The target was an orphan protein from Photobacterium.

Target sequence: MDKQQAIYQIMSFGPERDSAFSIYLNAEPSADNAPFIVTKPLLIKVLNKYLTHEIDDDDLEQWANLINFRDDIDGDAIEDWLYALGNQEMMGNNGNKKANIERMLALLNHQ

Starting binder sequence: MPSLRDEVVELIREYLDDPEFRRDASPEFQTAVEAFLTALDSGGSRPARRRERRAMHAVSKGAPPSFLERLEARLQ

The two are predicted to dock like this:
């Protein structure tokens, strides 16, 4: 798979995710600088994987932080959600994390 | 409903105004606060918003217990 396909497997929690990390992390920096765009549909897919227990709280936090810290991944379309998803310790024990994720999905689906 | 970002901004302003609140803060936390404020003041460009999100992560990791306790109360 190429670099963009590898980023998609990583970002979608796809079946080839583990092999995709090796390809992505070993890829040379590209001068073309076309970033992978994280879309609201992709966020919805990831949040549904959380609610079906395919991924856990740590997976979501690491996912959000990967977007924030990689220059070749563009999270601007979902930035409002990245603050909370990437910093769950700041939410304290206030959130039933499942209920917070369900609220996020409701907002996303009614936009 | 207040966002985490907005509540962190407000709490940082209280932190800056209160020497007792600052007493327990590490130099790393103060550096993160300054980076966050610099990104906030740079306006809404894509690079500035990315720097803001990165700085907020450092604020989160360096935050003293009193900061986290006050933040939790704000998010109630």
């Amino acid at each position: 798979m190429d670099k963009q396909q590898a980023i998609y497997q990583i970002m979608s929690f796809g079946p080839e995710r583990d092999s995709a990390f090796s390809i992505y992390l070993n890829a040379e920096p590209s001068a073309d600088n076309a970033p992978f765009i994280v879309t609201k549909p992709l966020l919805i897919k990831v949040l549904n994987k959380y609610l079906t227990h395919e991924i856990d709280d740590d997976d979501l936090e690491q996912w959000a932080n990967l977007i924030n810290f990689r220059d070749d991944i563009d999270g601007d379309a979902i930035e409002d959600w990245l603050y909370a998803l990437g910093n769950q310790e700041m939410m304290g024990n206030n959130g039933n994390k499942k209920a917070n994720i369900e609220r996020m999905l409701a907002l996303l689906n009614h936009q | 409903m207040p966002s985490l970002r907005d509540e962190v901004v407000e709490l940082i302003r209280e932190y800056l105004d209160d020497p007792e609140f600052r007493r327990d803060a590490s130099p790393e936390f103060q550096t993160a606060v300054e980076a966050f404020l610099t990104a906030l003041d740079s306006g809404g460009s894509r690079p500035a918003r990315r720097r803001e999100r990165r700085a907020m992560h450092a604020v989160s990791k360096g935050a003293p217990p009193s900061f986290l306790e006050r933040l939790e109360a704000r998010l109630q």

All structures and binding outcomes described here were predicted by computer, not measured.

## Mutant 1

The starting binder, our first template, received asparagine in place of Leu4 and threonine in place of Arg49. Leu4 had packed against the target's Tyr83, Ala84, Met90 and Met91, while Arg49 formed a salt bridge with its Glu79. The mutant was predicted to bind far worse. No reliable pose emerged, perhaps because a hydrophobic anchor and a charge pair went together.

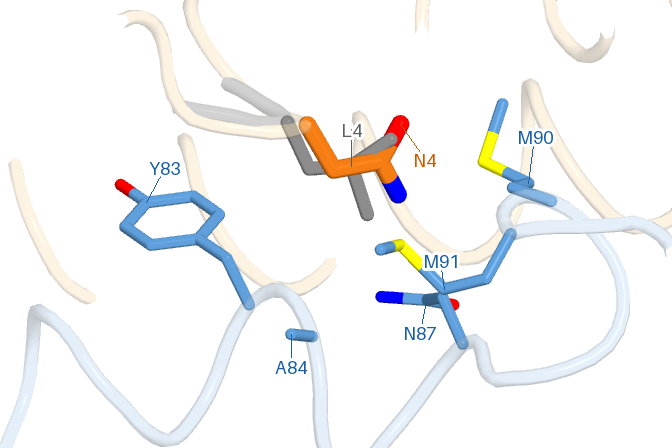
Asparagine in place of Leu4, overlaid on the template's pose near Tyr83, Met90 and Met91, with the old side chain gray, the new orange and target residues blue. Only one of the repeated predictions is pictured each time, with dashes for its possible hydrogen bonds; some don't hold up in repeat predictions, and the text doesn't count them.

## Mutant 2

Threonine went in place of Ser60, and arginine in place of Glu69, which had no steady target contact. Ser60 had touched the target's Asn87 and Met90 and hydrogen-bonded to Glu89. In summary, the prediction was a setback. The pose was uncertain, but threonine's extra methyl may have crowded the site.

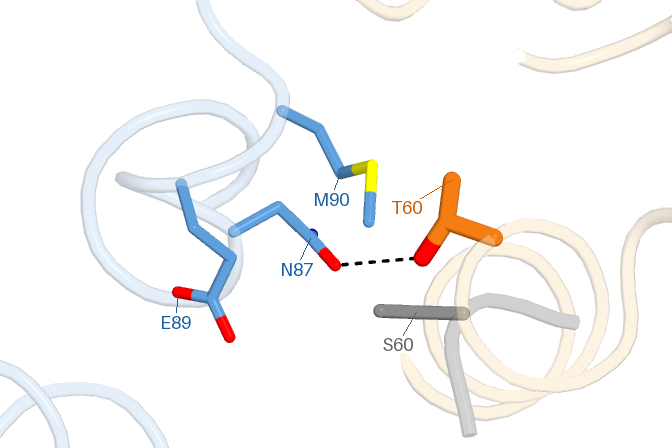
Threonine in place of Ser60, near target Asn87, Glu89 and Met90.

## Mutant 3

Asparagine went in place of both Arg49 and Arg53. Both had paired with the target's Glu79, and Arg53 also with Asp76, besides hydrogen-bonding to Asn68 and packing against Leu82 and Tyr83. Modelled engagement was worse than the template's. No convincing pose formed; short, neutral amides presumably could not satisfy this acidic patch.

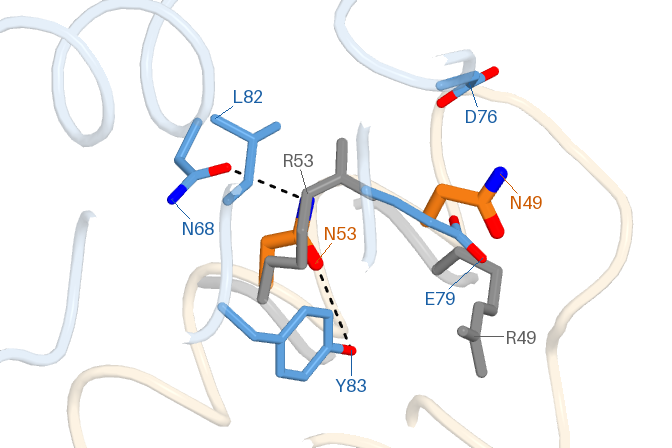
Asparagine in place of Arg49 and Arg53, near target Asp76 and Glu79.

## Mutant 4

Glutamine went in place of Arg50, which grazed the target's Asn68, Arg70, Asp71 and Ile73, and methionine in place of the well-connected Arg53. This mutant was expected to bind worse. Its placement was unresolved. Methionine kept much of arginine's length, so lost charge may have mattered.

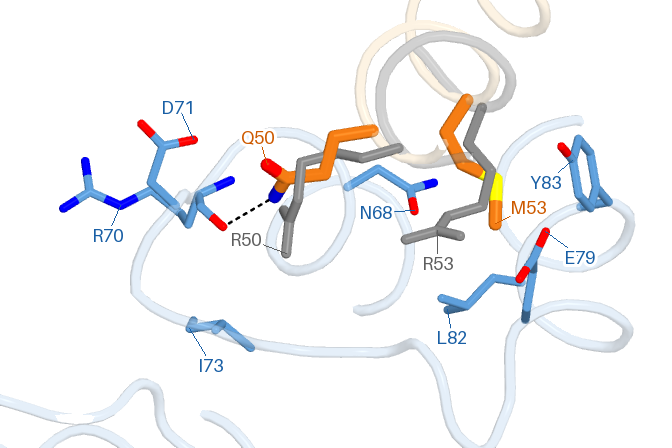
Glutamine in place of Arg50 and methionine in place of Arg53, near target Asn68, Asp71 and Glu79.

## Mutant 5

Arginine went in place of Glu72, which had hydrogen-bonded from helix 5 to the backbone of target Asn93. Predicted binding was far better, and this became the template. Arg72 bonded to the backbone of target Glu89 and packed against Gly92. Arginine can donate to backbone carbonyls, and the charge reversal probably suited the acidic surface.

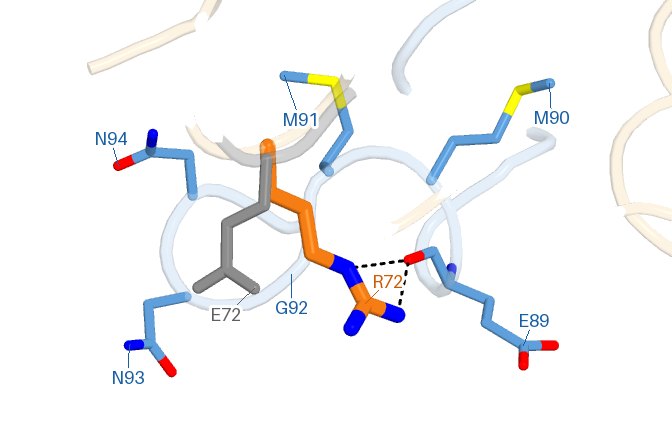
Arginine in place of Glu72, near target Glu89, Gly92 and Asn93.

## Mutant 6

Glutamine went in place of Glu52, which hydrogen-bonded to target Tyr83, and leucine in place of Met56, which lay against Tyr83 and Met90. The pair was a predicted improvement and was carried forward. Leu56 kept the Tyr83 contact, while Gln52 only brushed that ring. Shedding negative charge may have helped, though neither mutation was tested alone.

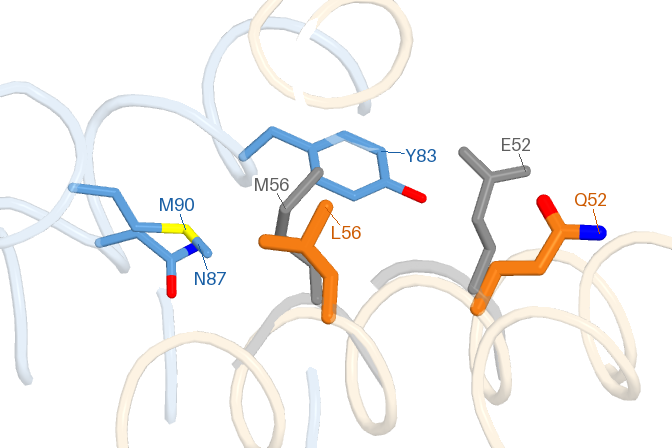
Glutamine in place of Glu52 and leucine in place of Met56, near target Tyr83 and Met90.

## Mutant 7

Glutamine went in place of Leu56, which rested on target Tyr83, and arginine in place of the terminal Gln76, which skimmed the target's Asn93 and Asn94. The target was engaged far worse in the model. No trustworthy pose remained. A polar amide plausibly made a poor cover for the aromatic ring.

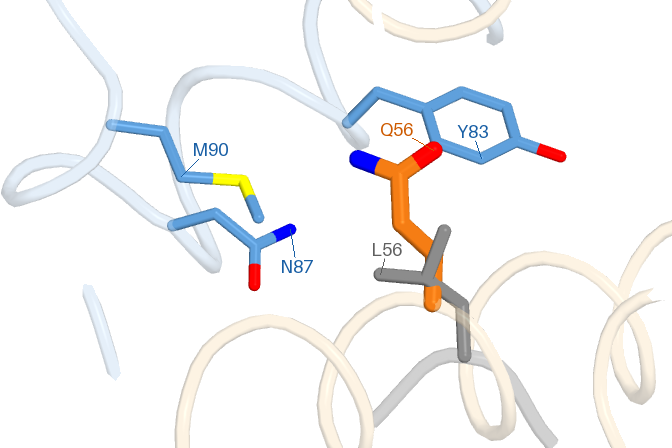
Glutamine in place of Leu56, near target Tyr83, Asn87 and Met90.

## Mutant 8

Isoleucine went in place of Leu4, which touched the target's Tyr83, Asn87, Met90 and Met91. Tyrosine went in place of Arg53, the partner of target Asn68 and Glu79. The result was far worse computed binding. Ile4 lost both methionines; Tyr53 kept its packing and hydrogen-bonded to target Asn65, but had no salt bridge. Either loss could have been responsible.

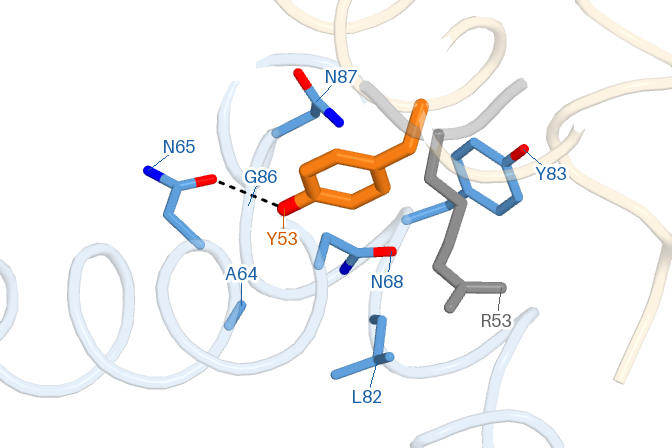
Tyrosine in place of Arg53, near target Asn65, Asn68, Leu82 and Tyr83.

## Mutant 9

Lysine went in place of Arg46, which paired with target Asp74 and touched Pro35 and Asp76. Tryptophan went in place of Ser60, which lay against target Met90. The mutant was predicted to bind far worse. It had no dependable pose. Lysine preserved the charge, so tryptophan's bulk seemed the likelier cause.

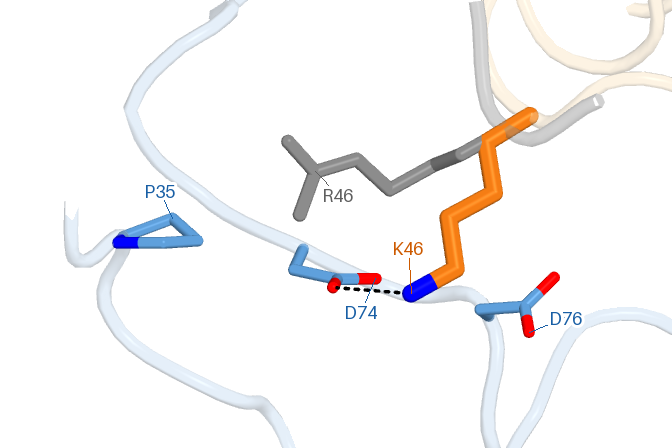
Lysine in place of Arg46, near target Pro35, Asp74 and Asp76.

## Mutant 10

This mutant had leucine in place of Arg46, histidine in place of Arg49 and tryptophan in place of Leu71. The arginines had paired with the target's Asp74, Asp76 and Glu79, and Leu71 had touched its Met90. Overall, the model indicated a large setback. The binder found no clear position, possibly through lost charge, added bulk or both.

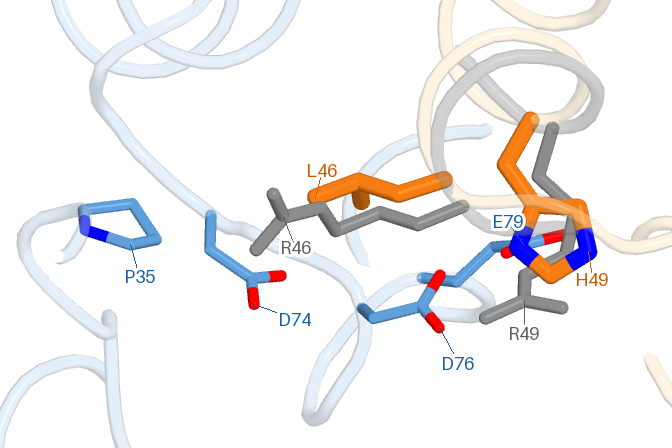
Leucine in place of Arg46 and histidine in place of Arg49, near target Asp74, Asp76 and Glu79.

## Mutant 11

Lysine went in place of Arg50, by now paired with target Asp71, and valine in place of Leu71, beside target Met90. Predicted engagement was better, making this the template. Val71 retained its contact, and Lys50 hydrogen-bonded to the backbone of the target's Ile67, Arg70 and Ile73. Its compact ammonium group may have fitted among those carbonyls, although valine could also have contributed.

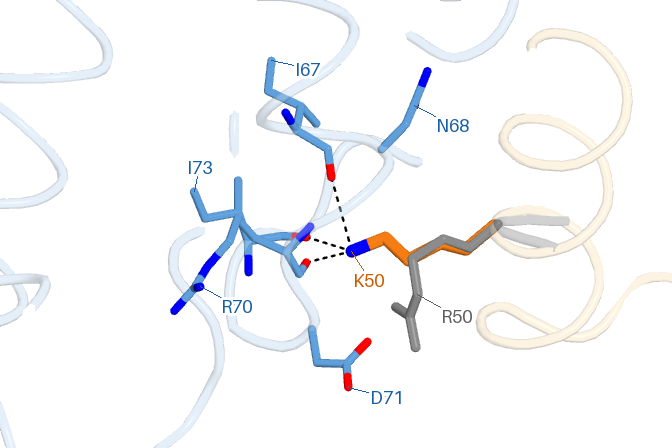
Lysine in place of Arg50, near target Ile67, Arg70 and Ile73.

## Mutant 12

Phenylalanine went in place of Arg49 and tyrosine in place of Arg53; both arginines had bridged to target Asp76 and Glu79. Here, binding was expected to be far worse. No credible pose appeared, probably because neutral rings could not compensate the carboxylates.

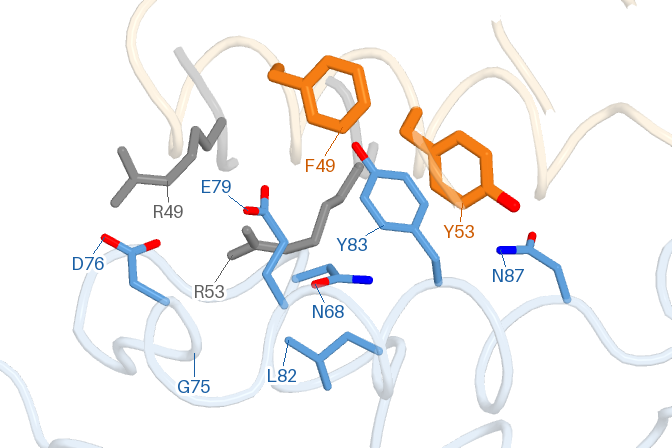
Phenylalanine in place of Arg49 and tyrosine in place of Arg53, overlaid on the template's pose near target Asp76 and Glu79.

## Mutant 13

Alanine went in place of Ile12, arginine in place of Glu69 and isoleucine in place of Val71. Only Val71 had a steady target contact, with Met90. The mutant was predicted to bind better, and all three mutations were kept. Ile71 still touched Met90, now rejoined by the binder's Val59, while Ala12 and Arg69 stayed off the interface. Fuller packing or added positive charge may have helped. Arg69's presence here also cast suspicion on Thr60 in mutant 2.

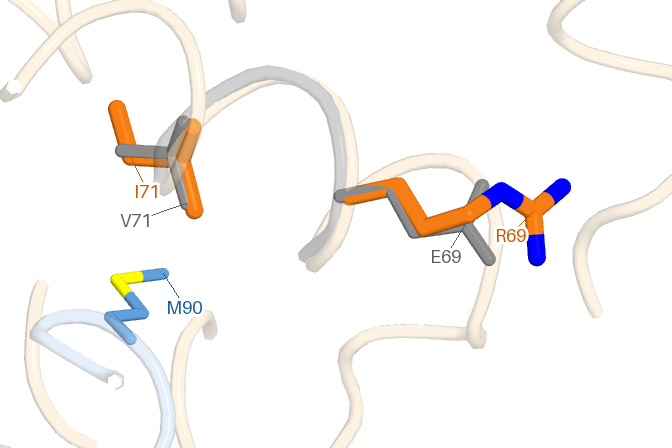
Isoleucine in place of Val71, with target Met90, and arginine in place of Glu69.

## Mutant 14

Asparagine went in place of Gln52, which lightly touched target Tyr83. This amounted to a predicted setback. Asn52 touched the ring just as lightly, so its own contacts explained little. Elsewhere, hydrogen bonds from the binder's Arg5 to Tyr83 and His57 to target Gly86 disappeared.

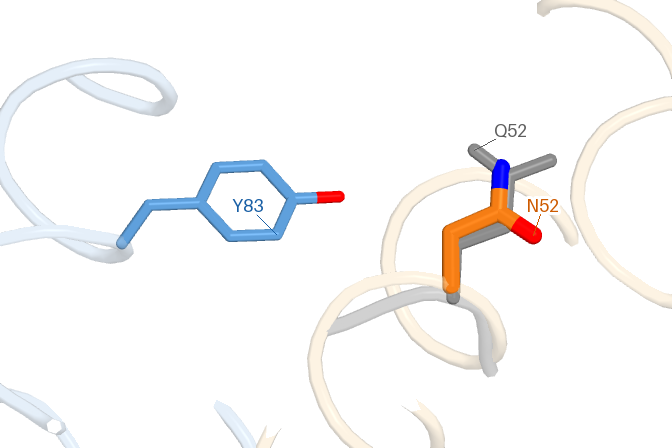
Asparagine in place of Gln52, near target Tyr83.

## Mutant 15

Glutamine went in place of Leu37 and glutamate in place of Ala73, neither in steady contact with the target. Modelled engagement was about the same, and the template was retained. The new residues also stayed clear of the target, which probably explained the tolerance.

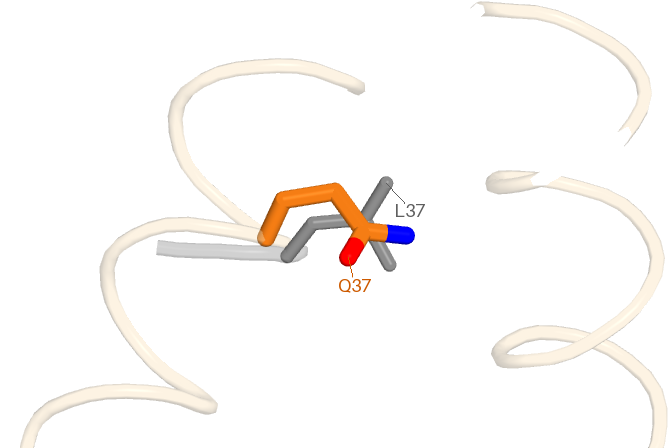
Glutamine in place of Leu37, with no target residue close enough to draw.

## Mutant 16

Lysine went in place of Arg53, which still contacted the target's Asn68, Asp76, Glu79, Leu82 and Tyr83. This mutant was expected to bind far worse. Lys53 kept the Glu79 salt bridge but lost Asp76, Leu82 and the hydrogen bond to Asn68. Charge alone was apparently insufficient without arginine's broad guanidinium group, which can serve several partners at once.

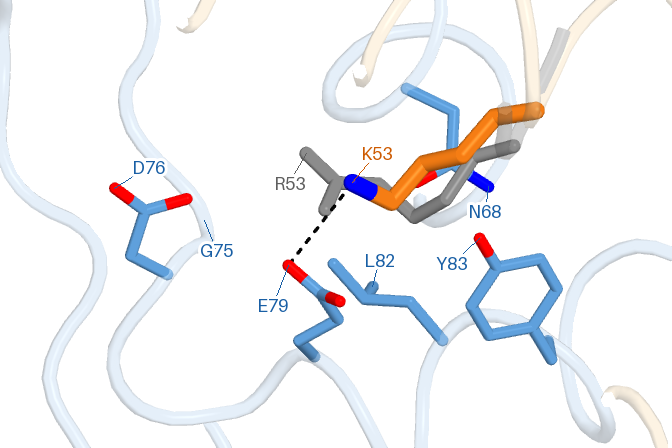
Lysine in place of Arg53, near target Asn68, Asp76 and Glu79.

## Mutant 17

Serine went in place of Arg53, at the same site between the target's acids and Asn68. Computed binding was far worse. Ser53 touched Asn68 and hydrogen-bonded to target Tyr83, but the salt bridges and Leu82 contact vanished. It presumably lacked both reach and charge.

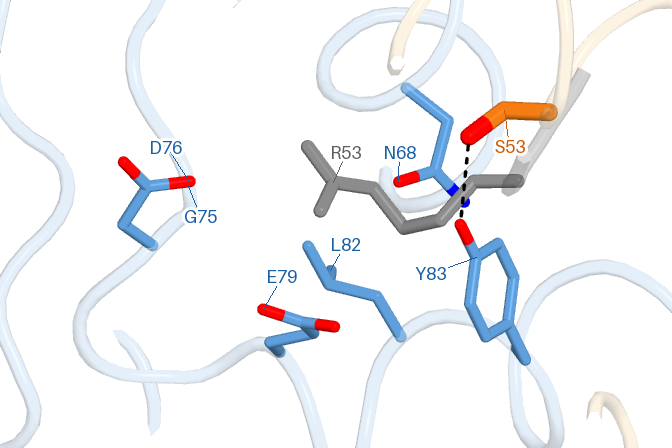
Serine in place of Arg53, near target Asn68, Leu82 and Tyr83.

## Mutant 18

Serine went in place of Arg49, which lay against target Asp76 and Glu79 and paired with the former. The prediction was a setback. Ser49 hydrogen-bonded to both acids, but a neutral hydroxyl probably could not match a salt bridge.

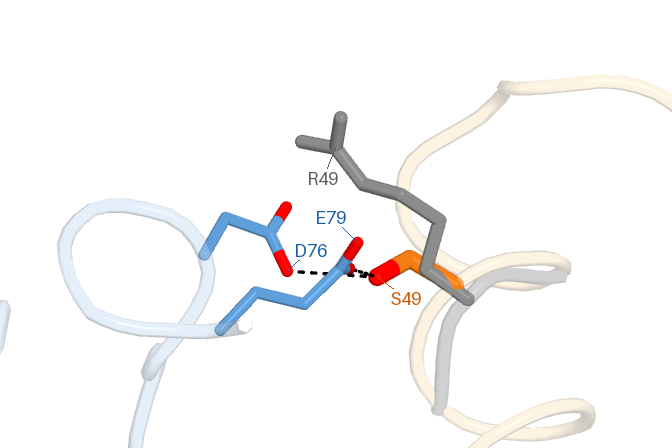
Serine in place of Arg49, near target Asp76 and Glu79.

## What the predictions favored

Mutant 13 was the best design, with a confidently modelled interface and far better predicted binding than the start. It carried Ala12, Lys50, Gln52, Leu56, Arg69, Ile71 and Arg72.

Final binder sequence: MPSLRDEVVELAREYLDDPEFRRDASPEFQTAVEAFLTALDSGGSRPARKRQRRALHAVSKGAPPSFLRRIRARLQ

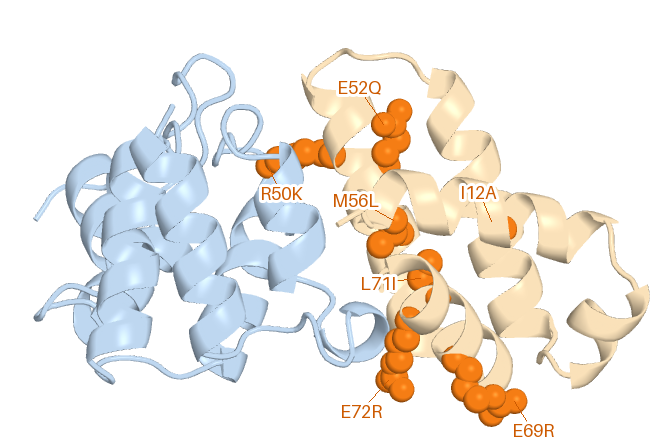
The final complex, with the target pale blue, the binder pale orange and side chains that differ from the start as orange spheres.

The predictions favored positive side chains on binder helix 4, facing the target's Asp71, Asp74, Asp76 and Glu79. Position 53 needed arginine specifically, and arginine outperformed serine at 49. Arg46 and Arg54 also lined this surface, and Lys50 reached the target's backbone. On helix 5, arginine in place of Glu72 gave the clearest single gain.

Around the target's Tyr83, Met90 and Met91, the predictions favored medium-sized hydrophobic side chains: the binder's Leu4, Leu56 and Ile71, supported by Val8, Val59, Leu68 and Leu75. Glutamine was preferred to asparagine at 52, and the small Ser60 was retained.

The changes to avoid were any replacement of Arg53 and loss of charge at 49. Less certainly, since they came with other mutations, the predictions also disfavored polar residues at 4 or 56, anything larger than serine at 60, and tryptophan at 71.